The target was a metal-sensitive transcriptional regulator from Sulfobacillus.

Target sequence: MQPTSPNVREVFWDVEDMMRRLRRIEGQVRGVEAMVQRAESCQAVLTQVAAIEGAIKQVARIISACSVAERVVEISDGQLDATQVRTVIKDVLRSG

Starting nanobody (residues numbered sequentially along each chain): EVQLVESGGGLVQPGGSLRLSCAASGYTDDIVLMGWYRQAPGKGREFVAAILKGGSTLYADSVKGRFTISRDNSKNTVYLQMNSLRAEDTAVYYCAALTYSPGQPPYWGQGTQVTVSS

In silico complex, binder last:
Amino acid sequence: MQPTSPNVREVFWDVEDMMRRLRRIEGQVRGVEAMVQRAESCQAVLTQVAAIEGAIKQVARIISACSVAERVVEISDGQLDATQVRTVIKDVLRSG
Amino acid sequence: EVQLVESGGGLVQPGGSLRLSCAASGYTDDIVLMGWYRQAPGKGREFVAAILKGGSTLYADSVKGRFTISRDNSKNTVYLQMNSLRAEDTAVYYCAALTYSPGQPPYWGQGTQVTVSS
Repeated sequence: MQPTSPNVREVFWDVEDMMRRLRRIEGQVRGVEAMVQRAESCQAVLTQVAAIEGAIKQVARIISACSVAERVVEISDGQLDATQVRTVIKDVLRSG
Repeated sequence: EVQLVESGGGLVQPGGSLRLSCAASGYTDDIVLMGWYRQAPGKGREFVAAILKGGSTLYADSVKGRFTISRDNSKNTVYLQMNSLRAEDTAVYYCAALTYSPGQPPYWGQGTQVTVSS
């Protein structure tokens, strides 16, 4: 029986933080909707859209790091303990 | 594509040392992990050691304290220094590389034989 590695998503995934980021993006999109309805300047709308792009990129980096860490744990055939899984996560986030 | 070439295997007495090398070529910028796995006759392949892009190292419990993984300045060659070798370390040692690309299988080298015998 081989050892079981911890679930990467449980060690990595701060659900509350991710939901907060996603809800902020949702609100920003609704803000752009309202700005367009009010015919605000293209420059003002563009600035808000750029903020949304930045927020989405941060979410994508977090998800990408999680995906890579899952693959590293998989290739290690369940032989990493929780400390080593955390090491993988930190390395991927720092280098990604 | 990534190509991996191992070297450094051989015959050694118990308590001896060997150093394995693995050179990576091709699209190496996307490599997130390079590492060593081994397979003894009649057994499955098992993880030995790995070095991550950020420099962190990982070891199986069975080799911790005896084996050291490192890499050169280019980060395209990794080394496995194997000290205090035991008969149970006898295996074919494979170099592996994992990339960032989702769904891409690991790349594997051809393997190099390590035999620890009296």

All structures and binding outcomes here came from prediction rather than measurement.

## Trial 1: CDR1 and CDR2

The starting design, the first reference, received L33I, G55D, S56L and L58I. Its Leu33 had touched target Val72, and Leu58 had touched Leu80, Gln84 and Val88. Binder Gly55 and Ser56 had hydrogen-bonded to target Asp91, with Ser56 also reaching Arg94.

Predicted binding was far weaker, and no reliable pose emerged. Placing a negative charge near Asp91 while removing the serine hydroxyl could have been costly, but no mutation was isolated.

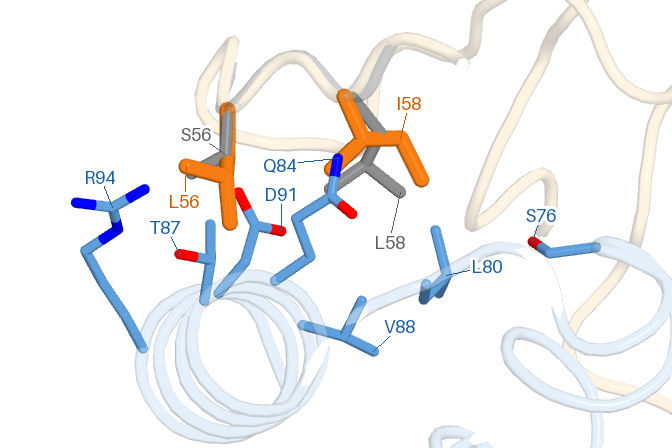
L58I and S56L are overlaid on the reference pose near target Gln84, Asp91 and Arg94, with old side chains gray, new ones orange and target residues blue. Only one of the repeated predictions is pictured each time, with dashes for its possible hydrogen bonds; only those that persist from model to model count as bonds in the text.

## Trial 2: Positions 58 and 106

L58S and P106V replaced the binder leucine lying against target Leu80, Gln84 and Val88, and the proline resting on target Ile75.

The predicted outcome was a loss of affinity. The complex could not be modelled with confidence. Serine offers less nonpolar surface than leucine, and valine lacks proline's backbone restraint, so either might have contributed.

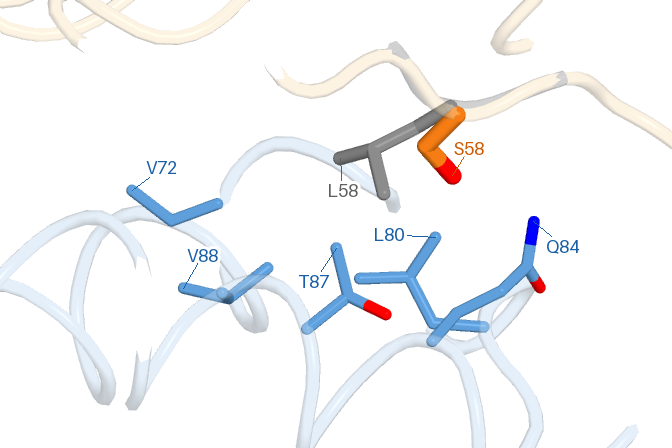
L58S is overlaid on the reference pose near target Leu80, Gln84 and Val88.

## Trial 3: Position 32

V32A shortened a CDR1 side chain that had leaned on target Val68.

With V32A, the binder was expected to bind much as before, and the reference stood. Ala32 only grazed Val68, while binder Tyr100 gained contact with target Gly96. The valine's packing was probably either minor or compensated.

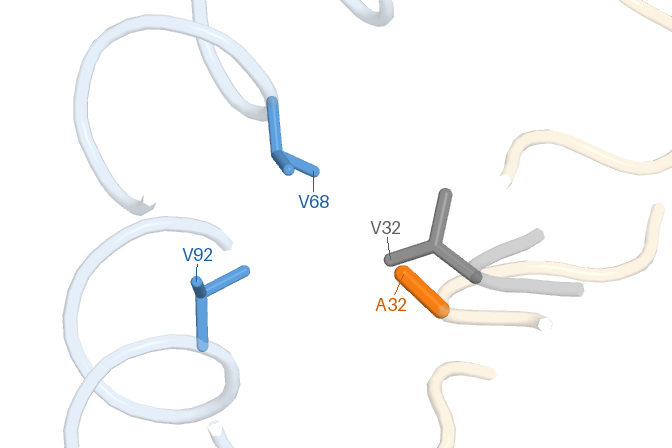
V32A is shown with target Val68 and Val92.

## Trial 4: Across the CDRs

This trial combined L33P, L58F, T99S and S101A. Binder Leu33 had met target Val72, Leu58 had met Leu80, Gln84 and Val88, and Thr99 and Ser101 had made backbone hydrogen bonds to target Arg71.

Much weaker binding was computed, with no dependable pose. Proline might have distorted CDR1, or phenylalanine crowded the leucine's site, though the four effects could not be separated.

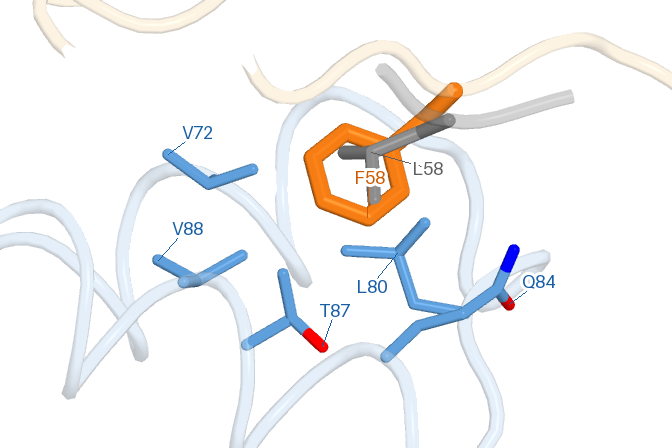
L58F is shown near target Leu80, Gln84 and Val88.

## Trial 5: Positions 98 and 104

L98V and Q104D changed CDR3, where Leu98 had packed against target Arg71 and Val72, and Gln104 had made a backbone hydrogen bond to Arg71.

Binding after these mutations was predicted to be stronger, and the variant became the reference. Val98 touched Val72 and Ile75, while Asp104 only brushed Arg71. In the binder's framework, Tyr37 gained packing and a hydrogen bond with target Ser76, and Arg45 gained a backbone hydrogen bond to Gln79. Binder Phe47 lost contact with Ser76, and Leu58 with Val88. The smaller valine may have let the framework settle differently, or the aspartate may have favored the nearby positive charge.

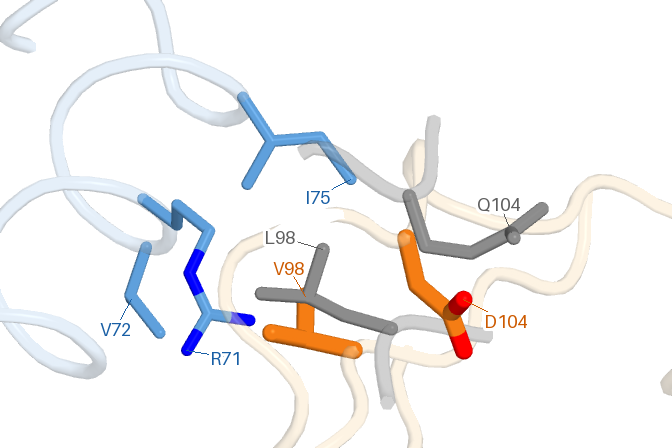
L98V and Q104D are shown with target Arg71, Val72 and Ile75.

## Trial 6: Positions 58 and 104

L58H and D104E altered the binder's Leu58, now against target Gln84 and Thr87, and Asp104, which scarcely reached target Arg71.

The prediction was a large loss of affinity, without a trustworthy pose. D104E kept its charge, making the polar histidine ring the likelier cause, although neither was tested alone.

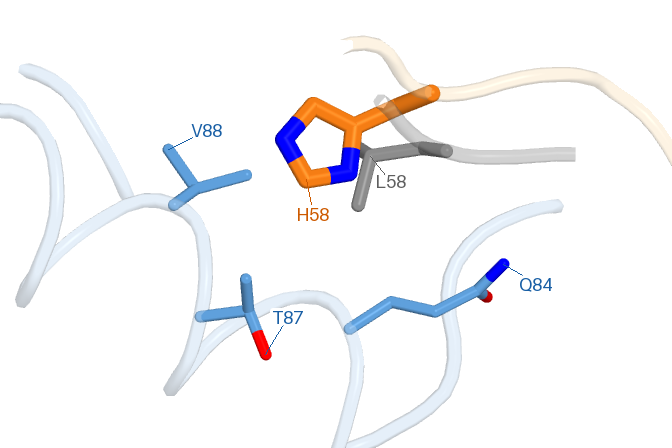
L58H is shown with target Gln84, Thr87 and Val88.

## Trial 7: Position 54

G54E added an acidic side chain to a CDR2 glycine whose backbone had hydrogen-bonded to target Asp91 and Arg94.

With G54E, the binder was expected to bind far less avidly, and it could not be placed reliably. Glutamate may have repelled Asp91, or the turn may have needed a backbone conformation that glycine adopts most easily.

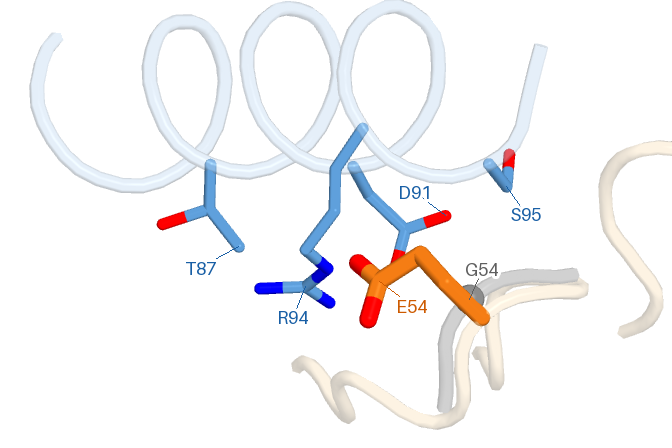
G54E is overlaid on the reference pose near target Asp91, Arg94 and Ser95.

## Trial 8: Position 55

G55V replaced the neighboring binder glycine, which had also made a backbone hydrogen bond to target Asp91.

The computed result was much weaker binding, again with no convincing pose. Valine is uncharged, so bulk or backbone strain was the more plausible cause. Either could also have affected Asp55 in trial 1.

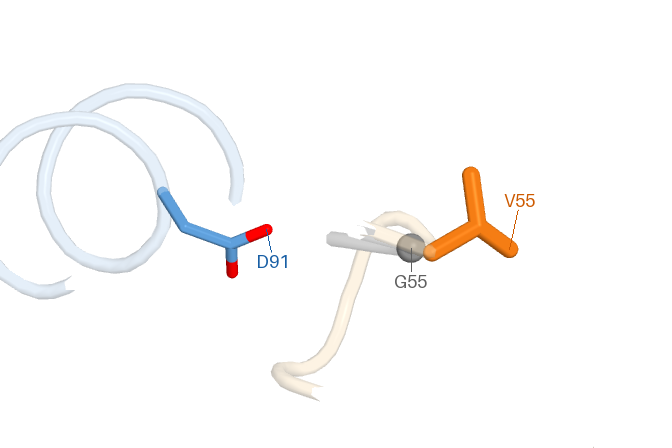
G55V is overlaid on the reference pose beside target Asp91.

## Trial 9: Position 99

T99S removed a methyl group from a CDR3 residue whose backbone had hydrogen-bonded to target Arg71.

Predicted binding was about the same, so the reference was kept. Ser99 preserved the bond, as might be expected when the main chain does the work.

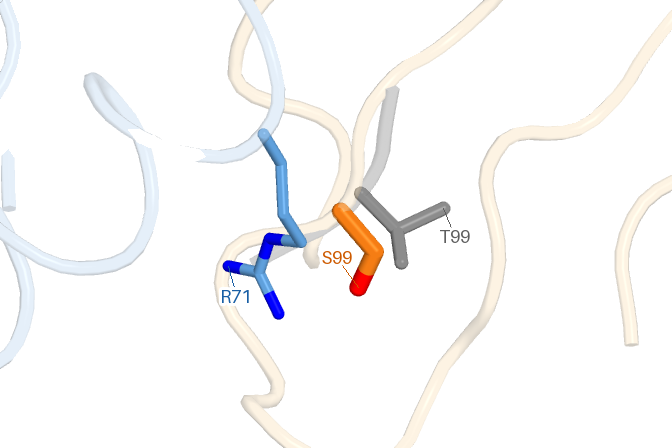
T99S is shown with target Arg71.

## Trial 10: CDR2 and CDR3

G55I, S56G, L58K and S101R came together. Binder Gly55 and Ser56 had hydrogen-bonded to target Asp91, Leu58 had touched Gln84 and Thr87, and Ser101 had made a backbone hydrogen bond to Arg71.

A large drop in affinity was predicted, and the pose was uncertain. Given G55V, the branched isoleucine might have sufficed. Losing the serine hydroxyl at 56 or bringing another positive charge toward Arg71 could have added to the cost.

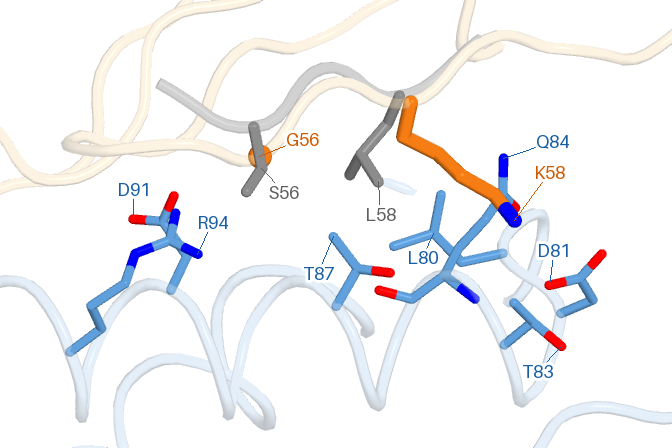
L58K and S56G are overlaid on the reference pose near target Gln84, Thr87, Asp91 and Arg94.

## Trial 11: Positions 52 and 98

L52N and V98M replaced the binder's Leu52, which had lain against target Thr87, Val88 and Asp91, and Val98, against Val72 and Ile75.

With this pair, the binder was expected to bind less avidly. Asn52 hydrogen-bonded to the Val88 backbone and touched Val88 and Val92, while Met98 spanned Val68, Arg71, Val72 and Ile75. Binder residues 32, 33 and 58 also gained packing. However, Gly54 lost its backbone bonds to Asp91 and Arg94, and Ser56 lost its backbone bond to Asp91. The extra packing apparently did not make up for loosening CDR2.

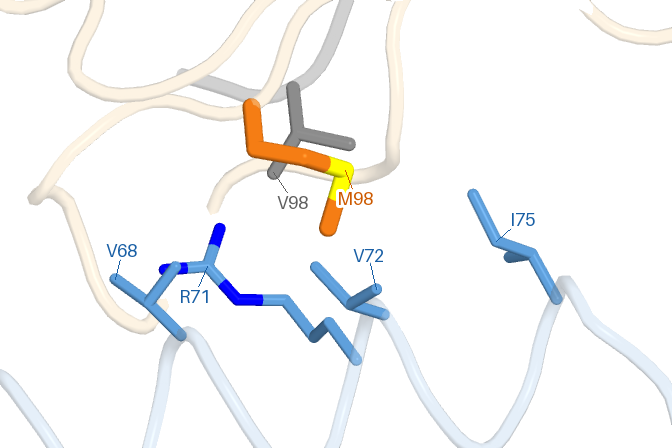
V98M is shown with target Val68, Arg71, Val72 and Ile75.

## Trial 12: Position 33

L33F put an aromatic ring in place of the CDR1 leucine touching target Val72.

Tighter binding was computed, and this variant became the reference. Phe33 still met Val72, perhaps covering that nonpolar side chain more fully. Binder Arg45 gained a hydrogen bond to the backbone of target Ile75, and Tyr100 reached target Val92, although Val98 lost contact with Ile75.

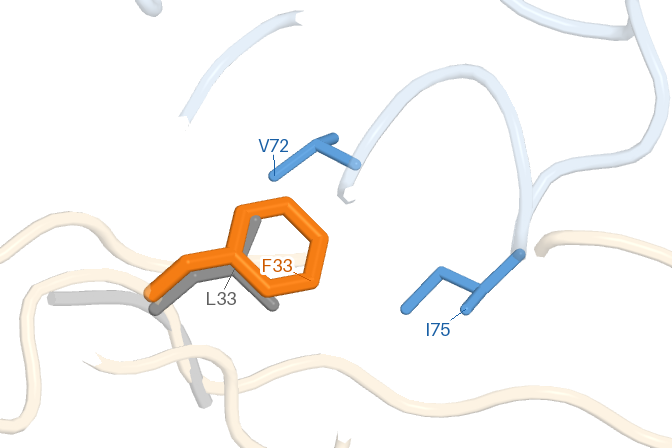
L33F is shown with target Val72 and Ile75.

## Trial 13: Positions 100 and 101

Y100K and S101N changed two CDR3 residues that had made backbone hydrogen bonds to target Arg71. Tyr100 had also rested against target Ser64 and Val92.

Binding was predicted to be essentially the same, and the reference stayed. Lys100 only skimmed Val68 and Arg71, while Asn101 kept its backbone bond. Either the ring mattered little or the asparagine offset its loss.

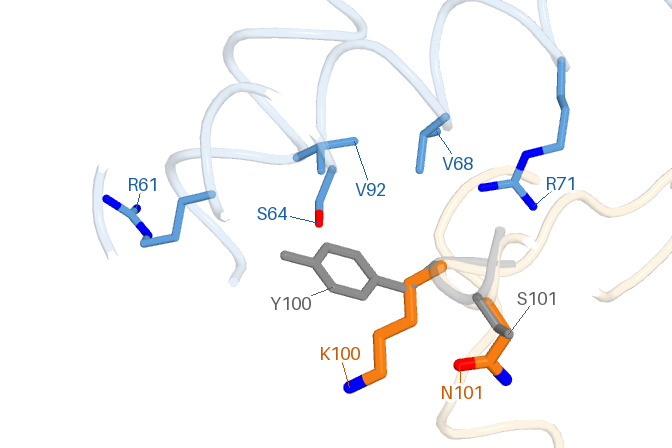
Y100K and S101N are shown with target Ser64, Val68, Arg71 and Val92.

## Trial 14: Across the CDRs

F33L and D104Q restored two starting residues, alongside L58I and T99S. Binder Phe33 had touched target Val72, Leu58 had touched Gln84 and Thr87, Thr99 had made a backbone bond to Arg71, and Asp104 had grazed that arginine.

The predicted outcome was reduced affinity. Those contacts persisted and Ile58 added target Leu80, but binder Val98 lost its packing on Arg71. Giving up the phenylalanine was a likely contributor, since it had helped on its own.

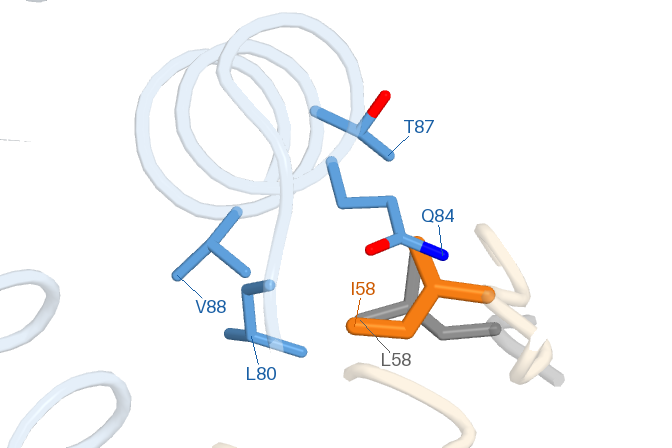
L58I is shown with target Leu80, Gln84, Thr87 and Val88.

## Trial 15: Position 100

Y100K was tried alone, replacing the binder tyrosine that had contacted target Ser64 and Val92 and made a backbone bond to Arg71.

The binder was expected to bind about as avidly as the reference, which was retained. Lys100 made only glancing contact with Ser64, Val68 and Arg71. The ring therefore seemed dispensable even without Asn101.

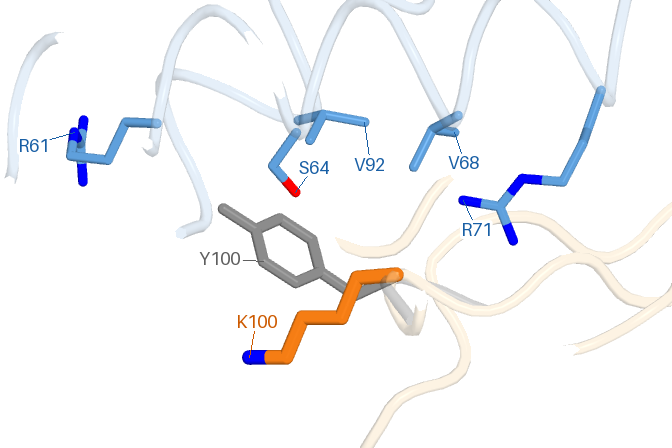
Y100K is shown with target Ser64, Val68, Arg71 and Val92.

## Trial 16: Positions 34, 57, 99 and 101

This trial combined M34T, T57I, T99E and S101N. Binder Met34 and Thr57 had made no lasting target contact, while Thr99 and Ser101 had made backbone hydrogen bonds to target Arg71.

Tighter binding was computed, and the variant became the reference. Thr34 and Ile57 stayed clear of the target, Glu99 and Asn101 kept the backbone bonds, and binder Leu52 lost contact with target Thr87. These contacts did not explain the gain. Glutamate might have complemented Arg71's charge, though no salt bridge was seen.

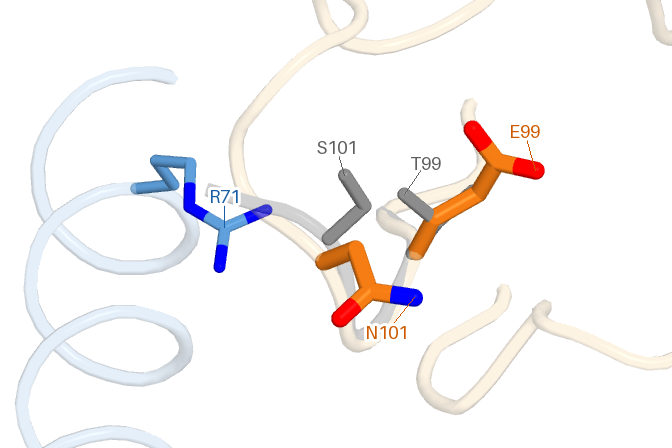
T99E and S101N are shown with target Arg71.

## What the predictions favored

The trial 16 design was the best overall, carrying L33F, M34T, T57I, L98V, T99E, S101N and Q104D. It had a confidently modelled interface and was predicted to bind far more strongly than the start.

Final sequence: EVQLVESGGGLVQPGGSLRLSCAASGYTDDIVFTGWYRQAPGKGREFVAAILKGGSILYADSVKGRFTISRDNSKNTVYLQMNSLRAEDTAVYYCAAVEYNPGDPPYWGQGTQVTVSS

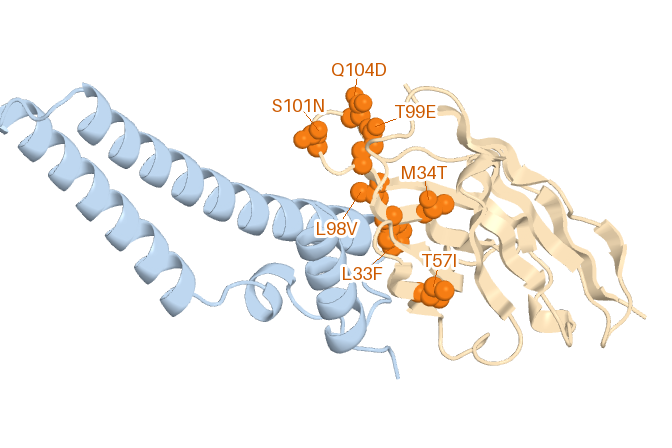
The final complex is shown with the target pale blue, the binder pale orange and side chains that differ from the start as orange spheres.

At target Val72, the predictions favored nonpolar cover from binder Phe33, the only improvement traced to one mutation, with compact Val98 alongside. Around target Ile75, Ser76, Gln79 and Leu80, the binder contributed Tyr37, Arg45, Phe47, Pro106 and Trp108, though the framework residues were never varied.

Target Asp91 and Arg94 appeared to need an intact CDR2 turn, with glycines at 54 and 55 and the Ser56 hydroxyl for hydrogen bonding. The flanking leucines at 52 and 58 also looked worth keeping, although they were only changed in combinations.

Target Arg71 was held through the binder backbone at 99 to 101, where several polar side chains were tolerated. Acidic residues at 99 and 104 accompanied predicted gains but were never isolated, and positions 32 and 100 were forgiving. The clearest things to avoid were larger residues in place of either CDR2 glycine, and extra packing gained at the expense of the hydrogen bonds to Asp91.